Fitting a Minibinder to an Acidic Edge of a DUF6292 Protein

How does a small helical protein grip a surface that offers little grease and plenty of charge? The site on our target, a DUF6292 domain-containing protein from Pseudonocardiaceae, combined exposed strands with loops rich in aspartate and glutamate. Water solvates such groups well, so a binder has to repay whatever it displaces. All structures and binding outcomes here were computed, and none came from an assay.

The target sequence was: MEHPEPDARTLERGLAEYVRAVAAAVGVPVESTTVEISDTATAYLGLPRRWLDRPDHDVMLVWSEQRGWSLAVETDPADDPVVIARQGGGDLVPPPGTVARFVADAVAGHHTGQESAGPAPLGTRRSLADRLEPYLHHSQ

The starting binder, of 77 residues, was: SEEEFIEKHKDLFERLIEKFEEYKEKLKEKGIEFNNILFLRVLRSAFREVLPSVGNKEEDFKEIQAVFFRVLRKEYR

Computed backbone of the complex, before any changes:
């Protein structure tokens, strides 16, 4: 049986639908989200400032296929972000509710990093595509 | 309508676009490629610098932000 390389458009659509589900679970408008498929698959969700009880800083939720989900302080766009917490559950593509719980815990002050060990990378784009397949809808 | 809303707040939207372009030029000067994620990060940074972060006008600012994001998202892919 052949295992063809996943189409970049299909992978992007699957990731976008997954991120849309995460956005709904976290309470972020979809307009504040995006995904990027390049050498690395990544995603971004912009969170309201008051999530950290720190009025001088915005917060963002970021995902990459290499590191999974992280909550970070929104720094100058030209600088690296400052990571607050990493989702440490061993699943690179956890259910949206699990991500929402991670964000809620991190915002509530459980930002010690005690579960900061990142999930294992999936190793291939095919494995990522398989994990994202449940989030794909029919074409119309 | 969205056009009427933009016209009502024209000075504010012009300041937001101006700040957005400043960030975009900063990234270009540093040789950083503009992508989907940086687009949103720049939009949020422009919004933060132009509009107050708190106050009894928070609902108005949310609507302005939503319109600003939507308009500029159409202009940049």
């Amino acid at each position: 049986m052949e295992h063809p390389e996943p189409d970049a458009r299909t992978l992007e659509r699957g990731l976008a639908e997954y991120v849309r589900a995460v956005a709904a679970a976290v309470g972020v408008p979809v307009e504040s989200t995006t995904v990027e498929i390049s050498d690395t698959a990544t995603a971004y969700l912009g969170l309201p400032r008051r999530w950290l009880d720190r009025p001088d800083h915005d917060v963002m939720l970021v995902w990459s296929e290499q590191r999974g989900w992280s909550l970070a302080v929104e720094t100058d766009p030209a600088d690296d972000p400052v990571v607050i917490a990493r989702q440490g559950g061993g699943d690179l593509v956890p259910p949206p509710g699990t991500v929402a719980r991670f964000v809620a815990d991190a915002v509530a002050g459980h930002h010690t990093g005690q579960e900061s060990a990142g999930p294992a990378p999936l190793g291939t784009r095919r494995s990522l595509a398989d994990r994202l397949e449940p989030y794909l809808h029919h074409s119309q | 309508s969205e056009e009427e809303f933009i016209e009502k707040h024209k000075d504010l939207f012009e300041r937001l676009i101006e700040k957005f372009e400043e960030y975009k030029e900063k990234l270009k000067e540093k040789g950083i490629e503009f992508n989907n994620i940086l687009f949103l990060r720049v939009l949020r940074s422009a919004f933060r610098e132009v509009l107050p972060s708190v106050g009894n006008k928070e609902e108005d600012f949310k609507e302005i932000q939503a319109v600003f994001f939507r308009v500029l998202r159409k202009e940049y892919r």

The binder laid its second helix across the site, flanked by the first and third. Each new design mutated the best design so far and was compared with it.

The first design combined Tyr23Asn, Lys26Leu, Leu40Ile and Ser53Asp. Tyr23 had rested on target Pro77, Lys26 had paired with target Asp76, and Leu40 had covered target Ser32, Thr33, Thr34 and Tyr44; Ser53 had no lasting contact. Predicted affinity was essentially unchanged, and the starting design stayed. Positions 23 and 26 let go and Ile40 covered less, but a new salt bridge from binder Arg70 to target Glu31 may have compensated.

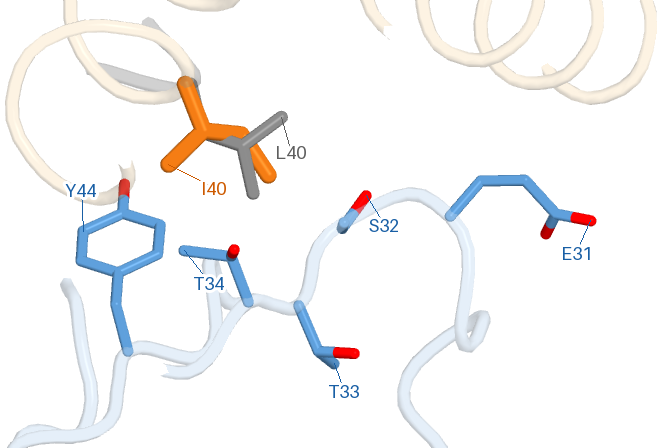
Leu40Ile near target Ser32, Thr34 and Tyr44, with the old side chain gray, the new one orange and target residues blue. These views use one predicted model apiece and draw its polar contacts as dashes; the description keeps to bonds found in a majority of the models.

Tyr23Asp and Arg73Tyr removed the ring on target Pro77 and a hydrogen bond to the backbone of target Thr33. Predicted binding held level, so neither was adopted. Asp23 sat near the like charge of target Asp76, and Tyr73 found no partner. Apparently both original contacts were dispensable here.

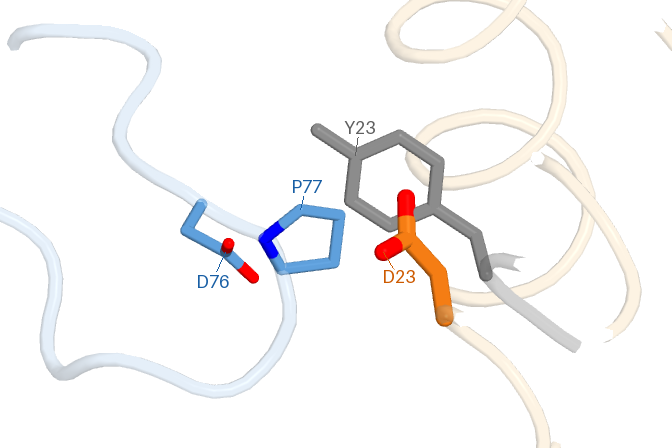
Tyr23Asp beside target Asp76 and Pro77.

Next came Leu27Glu and Arg41Leu. Leu27 had touched target Ala78, while Arg41 lay against target Tyr44, Met60 and Pro77, formed a salt bridge with Glu74 and hydrogen-bonded to Thr75. The pair was predicted to diminish binding sharply and was discarded. No reliable complex emerged. Leucine cannot supply arginine's polar bonds, though adding an acid near an acidic loop could also have mattered.

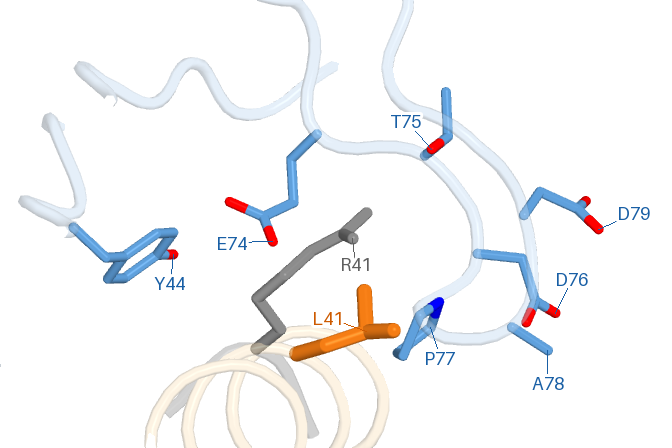
Arg41Leu, overlaid on the earlier pose, near target Tyr44, Glu74 and Pro77.

The fourth design carried Lys26Glu, Glu33Pro, Leu40Met and Gln65Glu. Lys26 had bridged to target Asp76 and Leu40 had covered the strands, while the other two had no steady partners. This was a predicted gain, and it became the best design so far. Met40 lay over target Ser32, Thr34 and Tyr44, Glu26 reached Ala78 despite nearing Asp76, and binder Arg41 added a bond to the target's Asp79 backbone. Flexible methionine may fit well, or proline may stiffen the binder's loop, but no mutation was isolated.

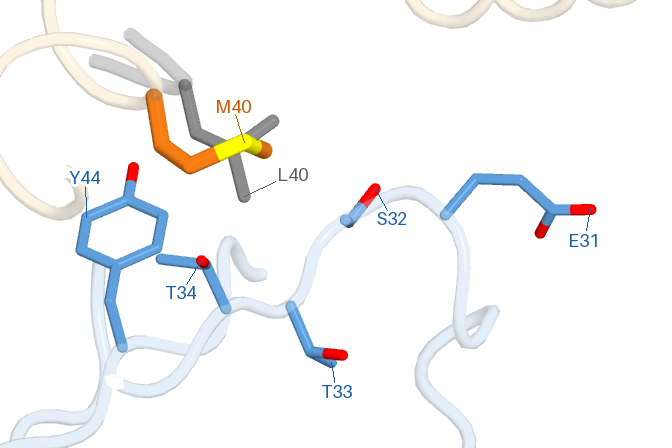
Leu40Met against target Ser32, Thr34 and Tyr44.

Leu38Gln and Arg73Gln altered the residues meeting target Pro77 and Thr33. A large predicted loss ruled them out, and the binder's placement became uncertain. Since Arg73 had been replaced before without harm, I suspect the loss of leucine's nonpolar contact with the proline ring.

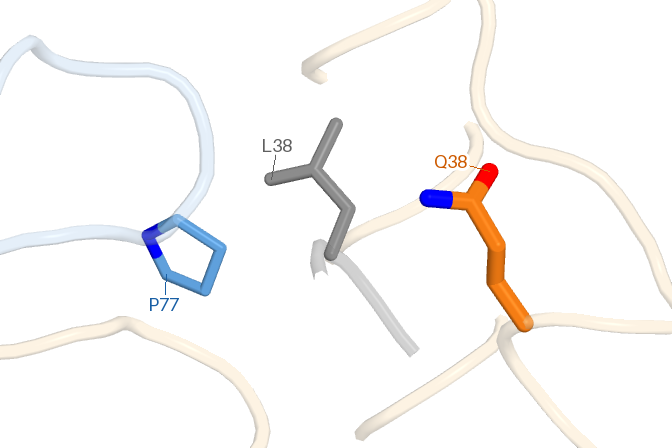
Leu38Gln, superimposed on the earlier pose, beside target Pro77.

Then came Asn36Arg and Arg48Trp. Asn36 had hydrogen-bonded with target Val35 and Glu36, and Arg48 had paired with target Asp58. Predicted affinity was far lower, and both were dropped. The binder adopted a different pose, with Arg36 at target Glu74 and Pro77 and Trp48 disengaged. The original polar contacts probably helped set the helix's register.

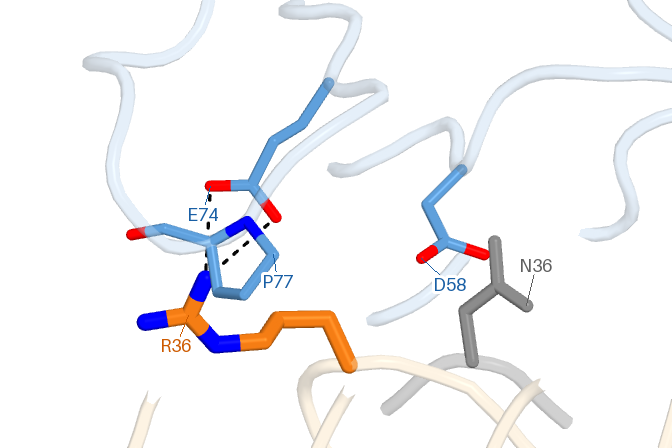
Asn36Arg near target Glu74 and Pro77, with the old binder overlaid on the new pose.

Ile37Val shortened a side chain lying on target Thr42, Ala43 and Tyr44, and Arg41Trp replaced the partner of target Glu74. Together they were expected to hurt badly and were set aside. The model could not place this binder with confidence; a bulky, neutral indole seemed a poor substitute for arginine.

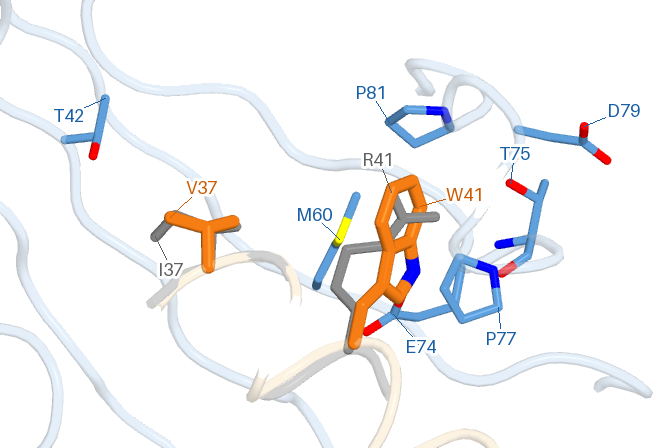
Arg41Trp and Ile37Val on the earlier pose, near target Thr42, Glu74 and Pro77.

The eighth design joined Arg41Glu, Arg48His, Pro52Met and Phe69Tyr. The arginines had bridged to target Glu74 and Asp58, Phe69 had grazed target Glu31 and Ser32, and Pro52 had no steady partner. Predicted binding collapsed, so none was kept. Without a trustworthy pose I can only infer that Glu41 would repel Glu74.

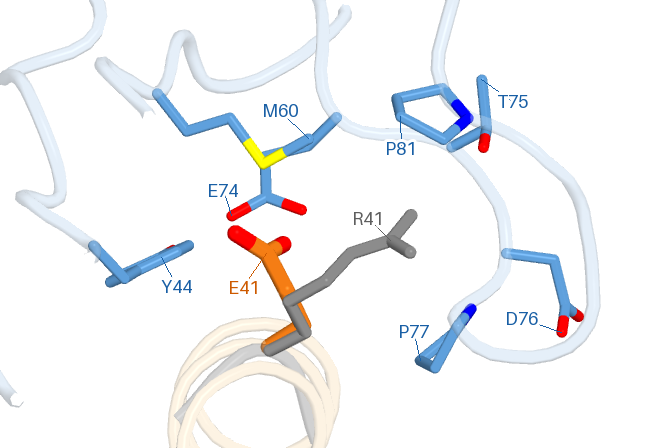
Arg41Glu, laid over the earlier pose, near target Glu74 and Asp76.

Ala66Thr and Arg77Leu changed two binder residues that lacked lasting target contacts. They were predicted to boost binding greatly, giving a new best design so far. Thr66 now met target Glu31, as did binder Arg73 and Arg70, the latter through a salt bridge, while Leu77 brushed target Thr34. The third helix seemed to have gained a foothold, though either mutation could have been responsible.

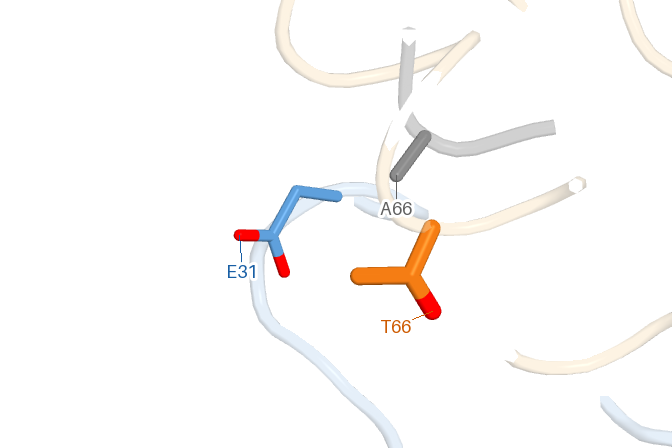
Ala66Thr next to target Glu31.

The tenth design brought Arg44Met, Glu58Asp, Arg70Gln and Leu77Ala. Arg44 had hydrogen-bonded to target Tyr44 and the backbone of Leu47 and Val59. Glu58 and Arg70 had paired with target Arg50 and Glu31, and Leu77 had skimmed Thr34. The result, a steep predicted loss, was not carried forward. Met44 made only glancing contact and the other three disengaged, so several polar anchors probably failed together.

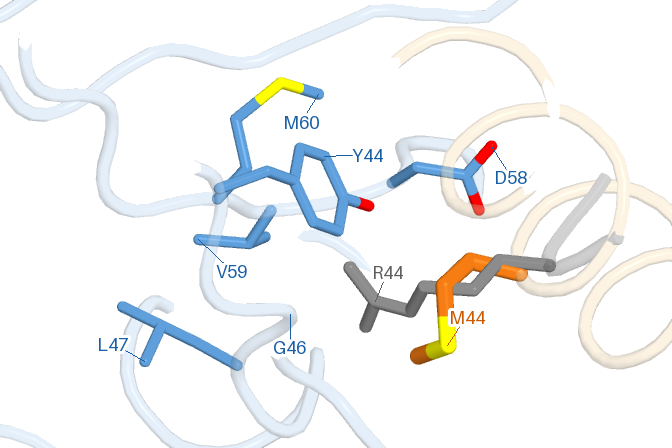
Arg44Met among target Tyr44, Leu47, Asp58 and Val59.

Arg41Met and Arg70Gln removed the charges facing target Glu74 and Glu31. Much lower predicted affinity excluded this design too, and no dependable arrangement was found. Methionine mimics arginine's long stem, which suggested that the charged tips mattered.

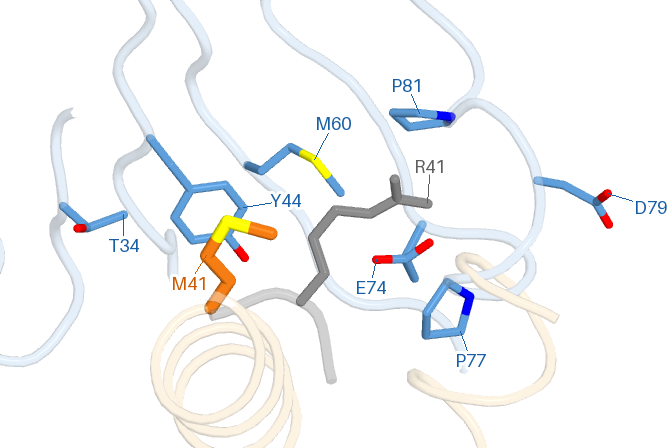
Arg41Met, placed on the earlier pose, near target Tyr44, Glu74 and Pro77.

Leu27Val trimmed the contact with target Ala78, and Arg73Glu reversed a charge beside target Glu31 and Thr33. This pair was expected to hurt severely and was rejected. The docking was unresolved, but an acid facing Glu31 could plausibly have disrupted the third helix's hold.

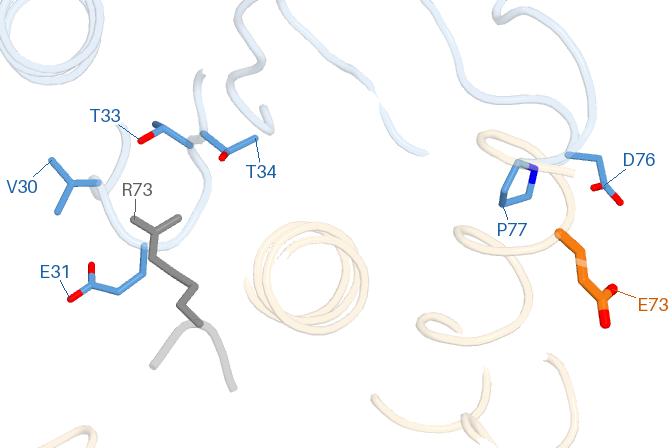
Arg73Glu, overlaid on the earlier pose, near target Glu31 and Thr33.

Next were Ile32Leu, at target Ala78, and Arg48Thr, where arginine had bound target Asp58 and the Asp56 backbone. They were predicted to diminish binding greatly and were left behind. Leu32 kept its contact, and Thr48 hydrogen-bonded to target Arg49 and Asp58, but the salt bridge vanished and binder Leu38 left target Pro77. Threonine probably lacked the reach and charge needed.

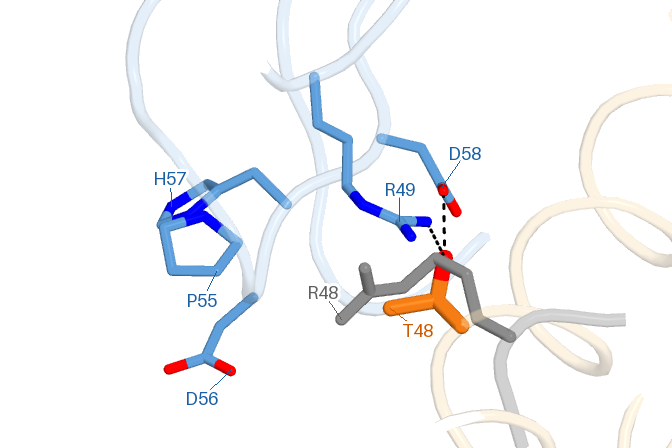
Arg48Thr near target Arg49, Asp56 and Asp58.

Met40His, Arg44Asn, Arg48Gln and Arg70Gln changed the cover over target Thr34 and Tyr44, along with three arginines reaching target Tyr44, Asp58 and Glu31. The predicted loss was large, and the best design so far stood. No convincing complex formed, perhaps because neutral amides could not complement so acidic a surface.

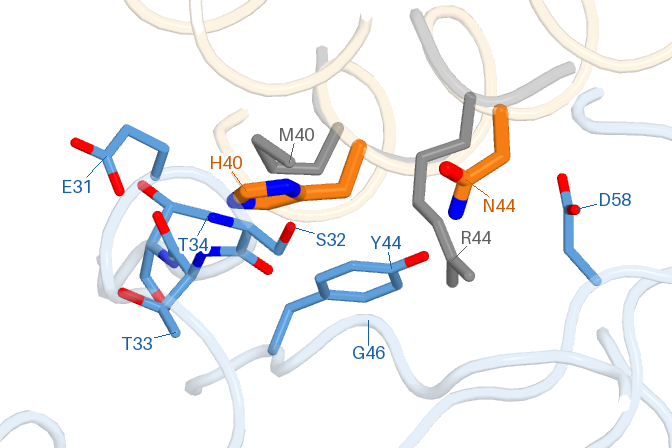
Arg44Asn and Met40His on the earlier pose, near target Thr34, Tyr44 and Asp58.

Another design combined Ile37Ser, Arg41Lys, Ser45Lys and Lys62Glu. Ile37 had covered target Thr42 through Tyr44, Arg41 had bound Glu74 and the nearby loop backbone, Ser45 had touched Pro77, and Lys62 had faced target Arg50. Predicted affinity was lower, so these were not retained. Lys45 stayed on Pro77 and Glu62 gained a salt bridge to Arg50, but Ser37 reached only Tyr44. Lys41 kept the Glu74 bridge without the backbone bonds, suggesting that charge did only part of arginine's job.

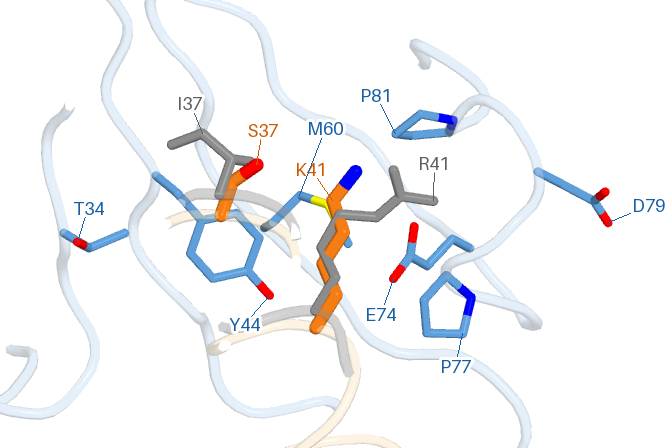
Arg41Lys and Ile37Ser near target Tyr44, Glu74 and Pro77.

Tyr23Met, Asn35Ala, Ile37Met and Phe69Gln altered contacts with target Pro77, Glu36, the Thr42 strand, and Glu31 and Ser32, respectively. They gave a predicted loss and were discarded. Met23 disengaged, Ala35 and Gln69 touched only lightly, and Met37 shifted to target Tyr44 and Val62. Binder Thr66 also left target Glu31. Isoleucine's compact branch may have suited the strand better, though the causes could not be separated.

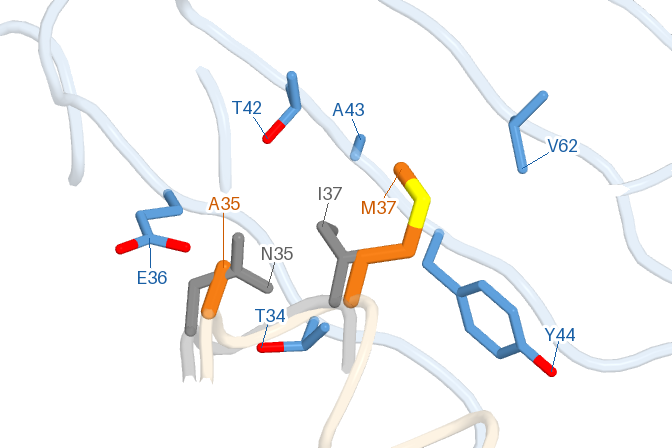
Ile37Met and Asn35Ala near target Glu36, Tyr44 and Val62.

The best design overall was the ninth, carrying Lys26Glu, Glu33Pro, Leu40Met, Gln65Glu, Ala66Thr and Arg77Leu. Its predicted binding was far stronger than the starting design's, with a confidently modelled interface.

Its sequence was: SEEEFIEKHKDLFERLIEKFEEYKEELKEKGIPFNNILFMRVLRSAFREVLPSVGNKEEDFKEIETVFFRVLRKEYL

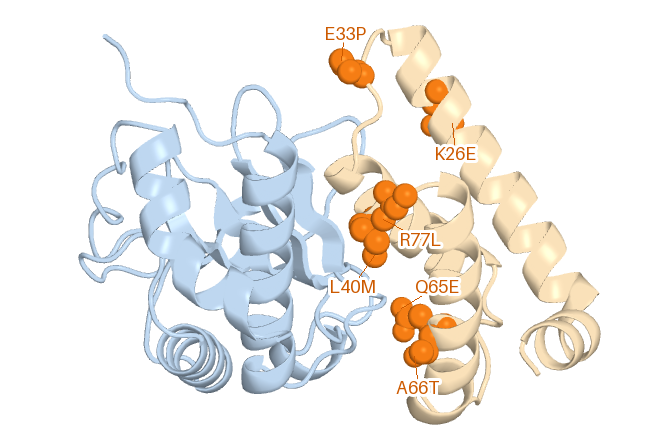
The final complex, with the target pale blue, the binder pale orange and mutated side chains as orange spheres.

So what did this target want? With the caveat that mutations always came in groups, the predictions favored arginines at binder positions 41, 44 and 48, serving target Glu74, Asp58 and nearby backbone. They favored nonpolar Ile37 and Met40 over target Tyr44, Leu38 on Pro77 and Leu27 on Ala78, with Asn36 hydrogen-bonding to the strand. They also favored a second hold on target Glu31 through binder Thr66, Arg70 and Arg73. Binder positions 23 and 26 appeared more forgiving. They disfavored neutralizing or shortening the central arginines, placing acids at 41 or 73, and making 37 or 38 polar.